# Reading a minibinder's interface with an McjB domain protein

The starting design is a 91-residue helical minibinder, modelled against a Microcin J25-processing protein McjB C-terminal domain-containing protein from Alteromonadaceae.

Target sequence: MIKPLKQFAALTKAEKRWFWRCWWLFAKWHLKIRFQPYQKWKEDIFGGDNKESERSLTLSIARAIQLSEMAARNHIFKINCLRRCLVQQQLLSQYGFKLQLHFGVAKEHNKLKAHCWLTHNGALINDSEDVVSTYTELTMAEQQTRQIIGALK

Starting design: GLFFLHFFFHFFFGPDGKKKKREESREIDKRIIPLMEKIFKEQPNASGPIKTITVTNPDGDVYTVEAPENMIDKFKEYWEAFQLIKEQMDQ

The two are predicted to dock like this:
Amino acid sequence: MIKPLKQFAALTKAEKRWFWRCWWLFAKWHLKIRFQPYQKWKEDIFGGDNKESERSLTLSIARAIQLSEMAARNHIFKINCLRRCLVQQQLLSQYGFKLQLHFGVAKEHNKLKAHCWLTHNGALINDSEDVVSTYTELTMAEQQTRQIIGALK
Amino acid sequence: GLFFLHFFFHFFFGPDGKKKKREESREIDKRIIPLMEKIFKEQPNASGPIKTITVTNPDGDVYTVEAPENMIDKFKEYWEAFQLIKEQMDQ
Repeated sequence: MIKPLKQFAALTKAEKRWFWRCWWLFAKWHLKIRFQPYQKWKEDIFGGDNKESERSLTLSIARAIQLSEMAARNHIFKINCLRRCLVQQQLLSQYGFKLQLHFGVAKEHNKLKAHCWLTHNGALINDSEDVVSTYTELTMAEQQTRQIIGALK
Repeated sequence: GLFFLHFFFHFFFGPDGKKKKREESREIDKRIIPLMEKIFKEQPNASGPIKTITVTNPDGDVYTVEAPENMIDKFKEYWEAFQLIKEQMDQ
């Protein structure tokens, strides 16, 4: 109880601002993805790929992702790994960062497990090598990935 | 703030939202199948005749799908993977 409040109180003004922006974006996208057809939100979530970068990020990319993960963990909605990745990808694209989305599967005790994660220039940004290495990656072209995301909602 | 969040919680996570889970799963499957068929038929290394096979989702729904003969095993592997990702989206 007190530990999350201490962590939040220790954040700078810029970090708190970023945390709340991520928190509201997760809420917004949770509702849009759940209740709107893919055709209505696909341009919003992937449209930033076509924008020139007009902003500079005042946090390191690692810190920005860390704070977004904190916002997802402390949310009223259940923010699953796909929604976490999509929102983080869309948000950082506004600052000119091109992130790649990956899907993987693993078998554990006769149950299949699925996971997704982000990389930037081949480096993991929102997950650890220890976790990702336990999964077998599904290799797909980026356009195929976007089509599947739309089908999955 | 908090009142607004409580309103969203009750509105979007009430009992009516759970009743359609299986039908939503079937709707997702119906959208995924044509995409997977297209992707595997268009693979550069696809060869052999187009075969009709069956796949099953975790709820027991059975579907008939088409895949190139040399791609059947990979089609089934990806189908199972996407069923798991579908479950992760609902969690």

The binder's first helix rests against target residues including Trp23, Phe35 and Phe77. Its second follows the target's C-terminal helix from Gln144 to Leu152. Its third lies across that same helix and a strand surface that includes Phe103, Val105 and Ala114.

Nothing here was measured: all structures and outcomes are computed predictions. Each candidate makes one replacement in the reference, the best design so far.

## 1. Leu5Ala

What happens when Leu5Ala shortens a side chain in the binder's first helix?

Predicted affinity is about the same, and the reference stays. Leu5 touches the target's Trp23 and Ile76, while the alanine candidate cannot be placed reliably. The leucine's contacts may contribute little.

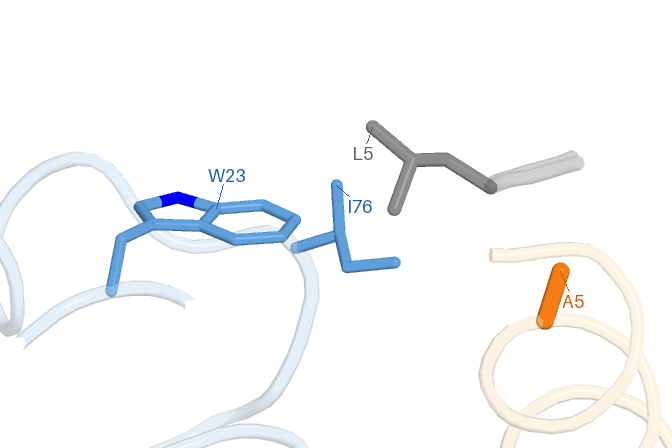
Leu5Ala laid onto the reference pose, with the old side chain gray, the new one orange and target Trp23 and Ile76 blue. Only one of the repeated predictions is pictured each time, with dashes for its possible hydrogen bonds; only those that persist from model to model count as bonds in the text.

## 2. Phe4Tyr

How does the design fare when Phe4Tyr adds a hydroxyl to the first helix?

The modelled interaction is essentially unchanged, so Phe4 remains. It only grazes the target's Trp24, which suggests there is little to disturb, although the candidate's pose is uncertain.

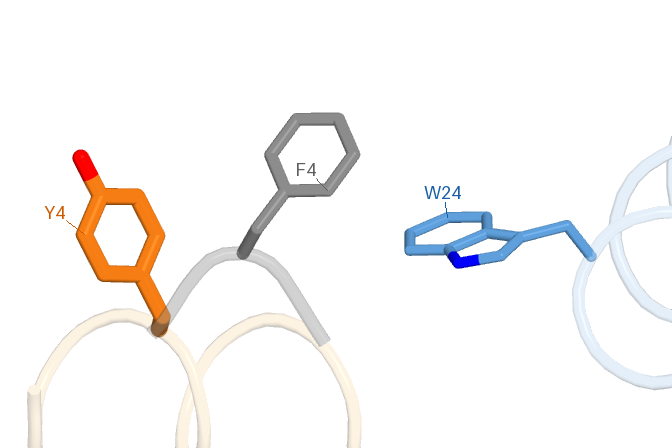
Phe4Tyr overlaid on the reference pose beside target Trp24.

## 3. Ile28Leu

Ile28Leu moves a side-chain branch in the second helix. What follows?

The candidate is expected to be a weaker binder and is set aside. Ile28 leans against the target's Leu152. Leucine is similarly hydrophobic, so shape may matter, but there is no dependable pose to confirm this.

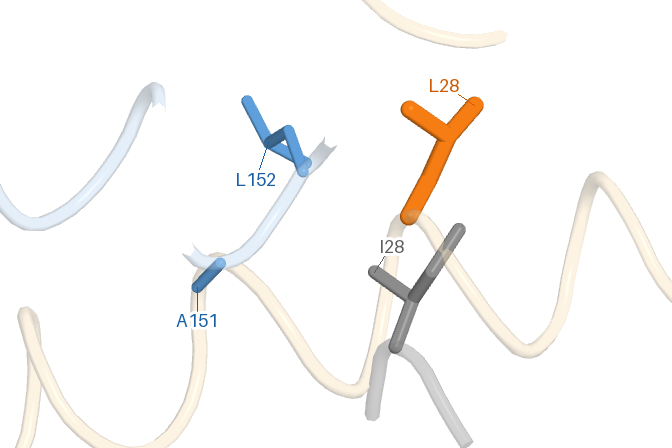
Ile28Leu overlaid on the reference pose near target Ala151 and Leu152.

## 4. Phe13Tyr

What does Phe13Tyr do in the first helix?

Predicted affinity holds roughly level, and the reference stands. Phe13 meets the target's His30 and Phe77. Tyrosine retains an aromatic ring, but its placement is too uncertain to say whether those contacts survive.

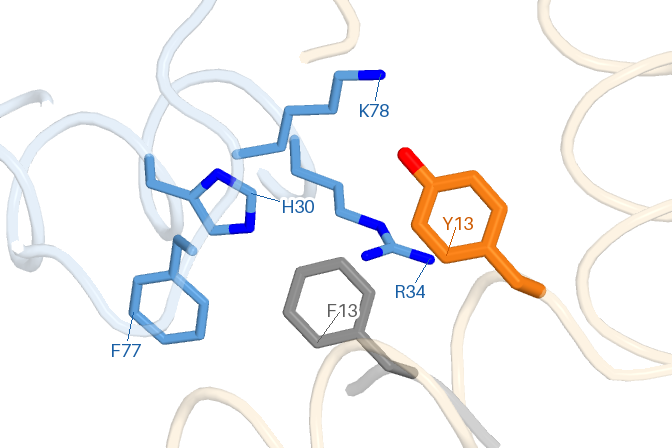
Phe13Tyr overlaid on the reference pose among target His30, Arg34, Phe77 and Lys78.

## 5. Phe82Asp

What is the effect of Phe82Asp, which puts an acid in the third helix?

The modelled interaction gets weaker, so Phe82 stays. Its ring sits against the target's Met140, Ile148 and Leu152. The candidate has no reliable pose, but a short, charged side chain probably suits this hydrophobic patch poorly.

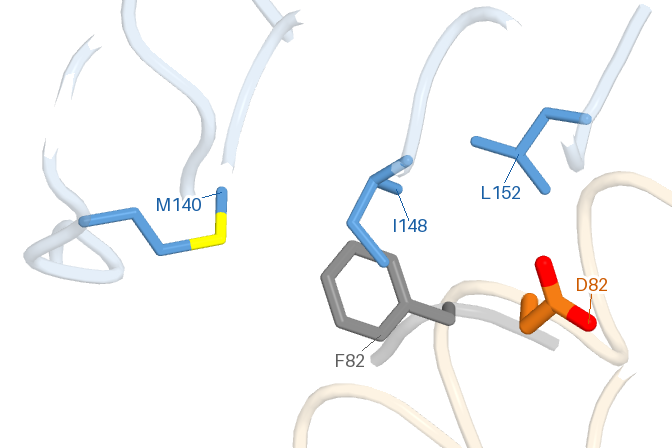
Phe82Asp overlaid on the reference pose by target Met140, Ile148 and Leu152.

## 6. Ile28Lys

Ile28Lys brings a positive charge to the second helix. How does the design respond?

Predicted affinity is far higher, and this candidate becomes the reference. Lys28 keeps isoleucine's contact with target Leu152 and also reaches Lys153. Nearby, the binder's Arg31 gains a hydrogen bond to the Lys153 backbone and a contact with target Tyr38, while binder Ile32 meets target Ile148. Binder Phe13 and Ile85 lose target Phe77 and Ala114, respectively.

Lysine's long carbon chain may preserve packing while its amine suits the exposed oxygens where the target chain ends.

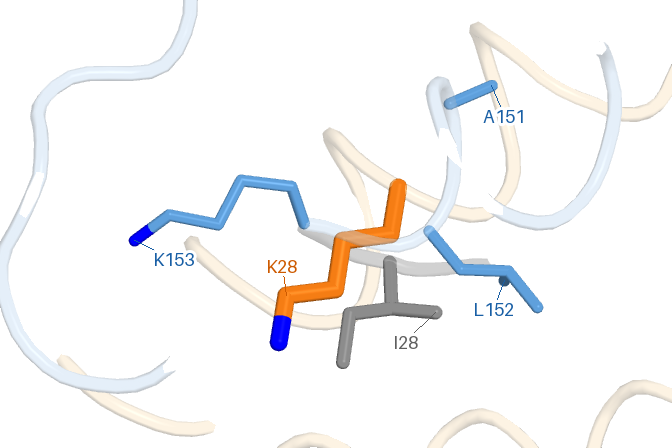
Ile28Lys beside target Ala151, Leu152 and Lys153.

## 7. Phe82Tyr

What comes of adding a hydroxyl to the third helix with Phe82Tyr?

The candidate is predicted to bind much more weakly and is dropped. In the reference, Phe82 contacts target Met140 and Ile148, whereas tyrosine touches Leu152 instead. Among other losses, the binder's Tyr78 gives up its hydrogen bond to target Thr139. Together with the aspartate result, this suggests that the patch tolerates polar groups badly.

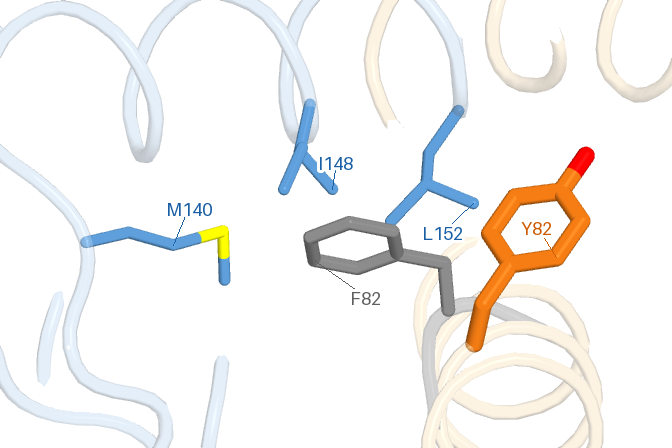
Phe82Tyr with target Met140, Ile148 and Leu152.

## 8. Arg31Leu

Arg31Leu trades charge for hydrophobicity in the second helix. What results?

The modelled interaction gets far weaker, and Arg31 is retained. Arginine touches target Tyr38 and Ala151 and hydrogen-bonds to the backbones of Ala151 and Lys153. With leucine, the binder adopts a different pose, placing this residue against target Ile33, Leu82, Arg83 and Leu86. A hydrophobic side chain here may favor a competing arrangement.

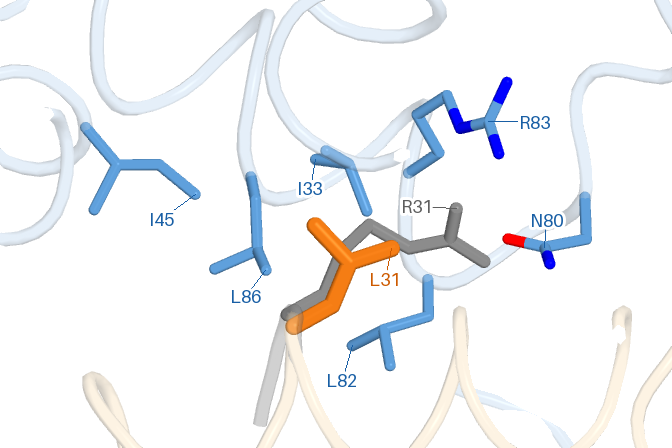
Arg31Leu, with the old binder laid onto the new pose, near target Ile33, Leu82, Arg83 and Leu86.

## 9. Glu77Leu

How does Glu77Leu, in the third helix, compare with the reference?

It is expected to be a stronger binder and is carried forward alongside Lys28. Glutamate only brushes the target's Val105, whereas leucine settles against it. The binder's Ala81 also gains contact with Val105, and Phe82 with target Leu138, although the second helix loses some contacts with target Tyr38 and Ile148. A nonpolar side chain plausibly covers the valine better than a carboxylate that prefers water.

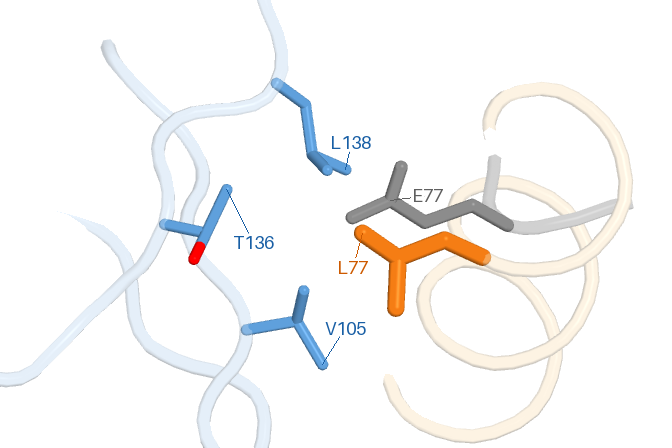
Glu77Leu near target Val105, Thr136 and Leu138.

## 10. Ile85Met

What happens when Ile85Met places an unbranched side chain in the third helix?

The candidate is predicted to bind more tightly and becomes the reference. Methionine keeps isoleucine's contacts with target Phe103 and Leu152 and adds Ala114, probably through its greater reach and flexibility. Elsewhere, binder Ile39 regains target Ile148 and binder Gln88 settles against target Asn80, while some contacts with target Ile149 and Leu152 lapse.

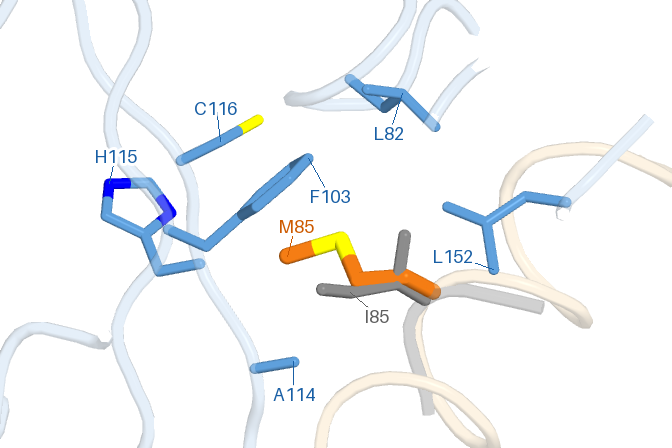
Ile85Met among target residues including Phe103, Ala114 and Leu152.

## 11. Arg31Asp

Arg31Asp reverses a charge in the second helix. What is the outcome?

Predicted affinity is about the same, so the reference keeps arginine. Aspartate still touches target Ala151 but loses the hydrogen bonds to the Ala151 and Lys153 backbones. Other contacts come and go, with binder Ile39 and Phe40 taking over from Phe82 at target Leu138. Arginine's bonds thus look dispensable here, and the contrast with leucine suggests that polarity matters more than the sign of the charge.

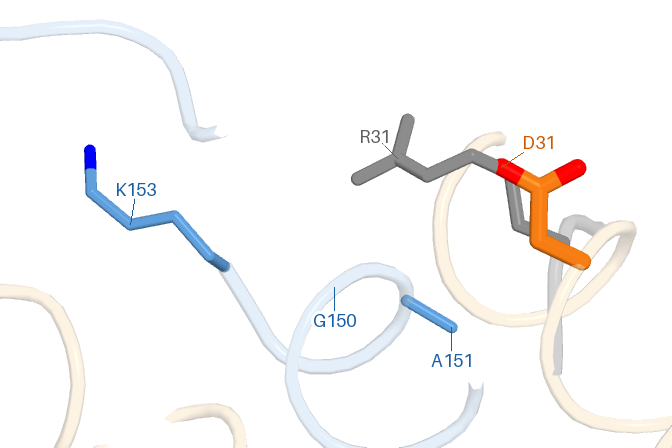
Arg31Asp beside target Gly150, Ala151 and Lys153.

## 12. Lys28Glu

What does a charge reversal one turn away, Lys28Glu, do?

Predicted affinity is far lower, and lysine stays. In the reference, Lys28 lies against target Leu152 and Lys153 and hydrogen-bonds to the Leu152 backbone. Glutamate's side chain cannot donate that bond and might be repelled by the target's terminal carboxylate, though the candidate yields no trustworthy pose.

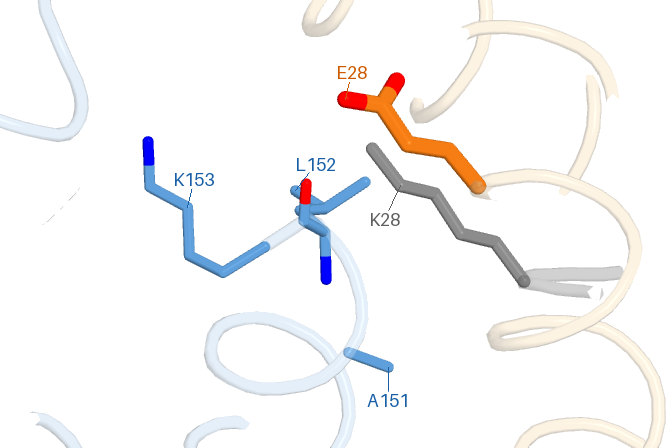
Lys28Glu with target Ala151, Leu152 and Lys153.

## 13. Ile32Phe

How does the second helix respond to an aromatic ring from Ile32Phe?

The modelled interaction gets weaker, leaving the reference in place. Ile32 rests on target Ala151, which phenylalanine scarcely reaches. The binder shifts, gaining contacts with target Leu138 and Gln144 but losing hydrogen bonds to the Ala151 and Thr139 backbones. The ring may be too bulky for the original fit.

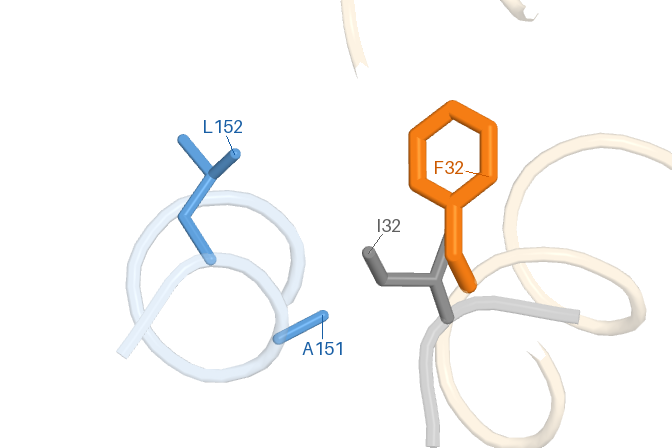
Ile32Phe near target Ala151 and Leu152.

## 14. Met85Gly

Met85Gly introduces the smallest residue into the third helix. What follows?

This candidate is expected to be a much weaker binder and is discarded. Glycine has no side chain to span target Phe103, Ala114 and Leu152 as methionine does, and the pose becomes uncertain. Lost packing and glycine's tendency to destabilize helices could both contribute.

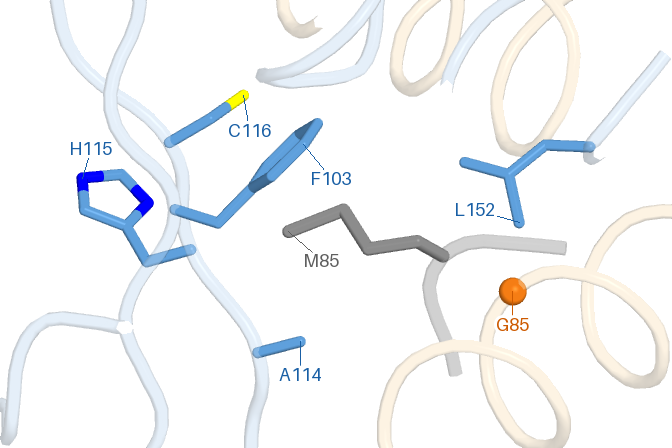
Met85Gly overlaid on the reference pose near target Phe103, Ala114 and Leu152.

## 15. Ile32Val

What is the effect of Ile32Val, which removes one carbon from the second helix?

The candidate is predicted to bind more weakly, so Ile32 remains. Valine keeps the contact with target Ala151 and even adds Leu152, so its own contacts do not explain the result. Rearrangement along the third helix may: despite some gains there, Tyr78 loses its bond to target Thr139 and Phe82 loses target Met140.

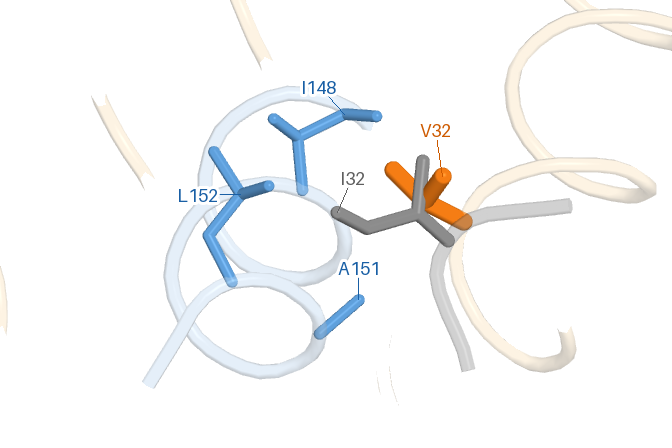
Ile32Val beside target Ile148, Ala151 and Leu152.

## 16. Met85Val

How does a branched side chain from Met85Val fare in the third helix?

Predicted affinity is lower, and methionine is kept. Valine retains target Phe103 and Leu152 but misses Ala114, while contacts elsewhere are both gained and lost. With isoleucine and glycine also trailing methionine, reach seems to matter at this position.

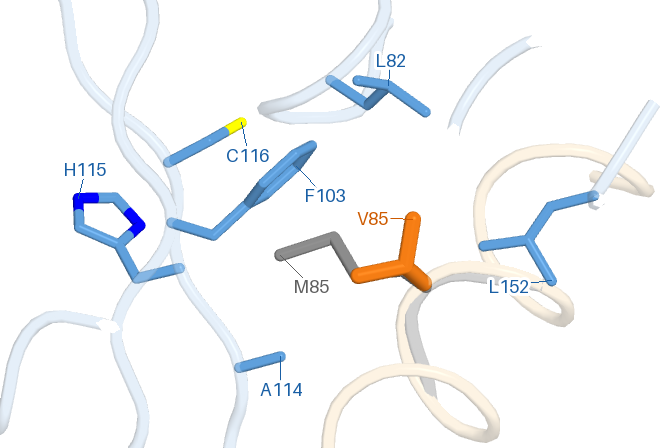
Met85Val among target residues including Phe103, Ala114 and Leu152.

## 17. Gln88Leu

What happens when Gln88Leu puts a nonpolar side chain near the end of the third helix?

The modelled interaction is about as strong as before, and Gln88 stays. Both residues touch target Asn80 and bond to it through their own backbone. Leucine exchanges glutamine's hydrogen bond to the target's Leu82 backbone for packing against that residue, and its backbone gains a bond to target Arg83. These changes may roughly cancel.

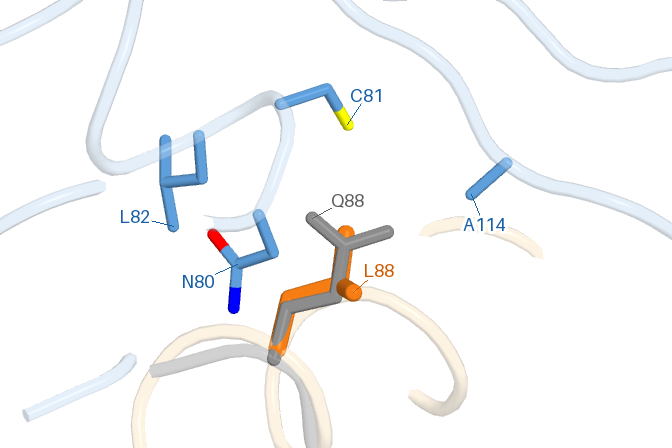
Gln88Leu with target Asn80, Cys81, Leu82 and Ala114.

## The resulting design

The best design overall carries Ile28Lys, Glu77Leu and Ile85Met. It is predicted to bind far more tightly than the start, and its interface is modelled with confidence.

Final sequence: GLFFLHFFFHFFFGPDGKKKKREESREKDKRIIPLMEKIFKEQPNASGPIKTITVTNPDGDVYTVEAPENMIDKFKLYWEAFQLMKEQMDQ

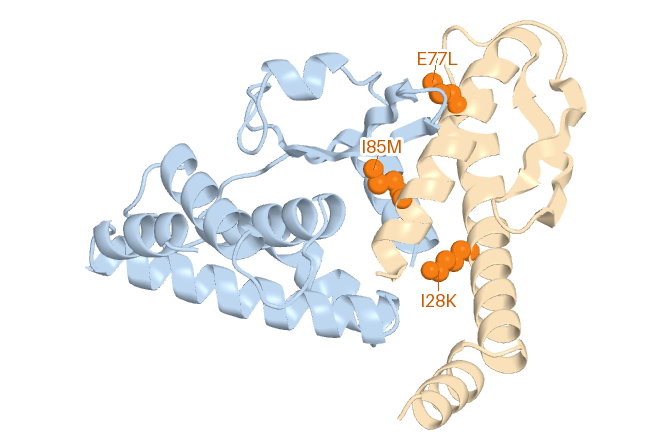
The whole final complex, with the target pale blue, the binder pale orange and the side chains from Ile28Lys, Glu77Leu and Ile85Met as orange spheres.

## What this target wants from a binder

The predictions favor an interface carried by the binder's second and third helices, with little response to the replacements tried in the first. On the second helix, they favor lysine at position 28, reaching the end of the target chain, and isoleucine at 32 over either valine or phenylalanine. Position 31 accepts arginine or aspartate. Binder Leu35 and Ile39 line the target's C-terminal helix, though neither was varied.

On the third helix, the predictions favor well-fitted nonpolar side chains: leucine at 77 against target Val105, phenylalanine at 82 against Leu138, Met140 and Ile148, and methionine at 85 spanning Phe103, Ala114 and Leu152. Position 88 takes glutamine or leucine. Binder Tyr78, Leu84 and Met89 add contacts whose importance is untested.

The choices to avoid, by these predictions, are glutamate or leucine at 28, leucine at 31, polar groups at 82 and shorter side chains at 85.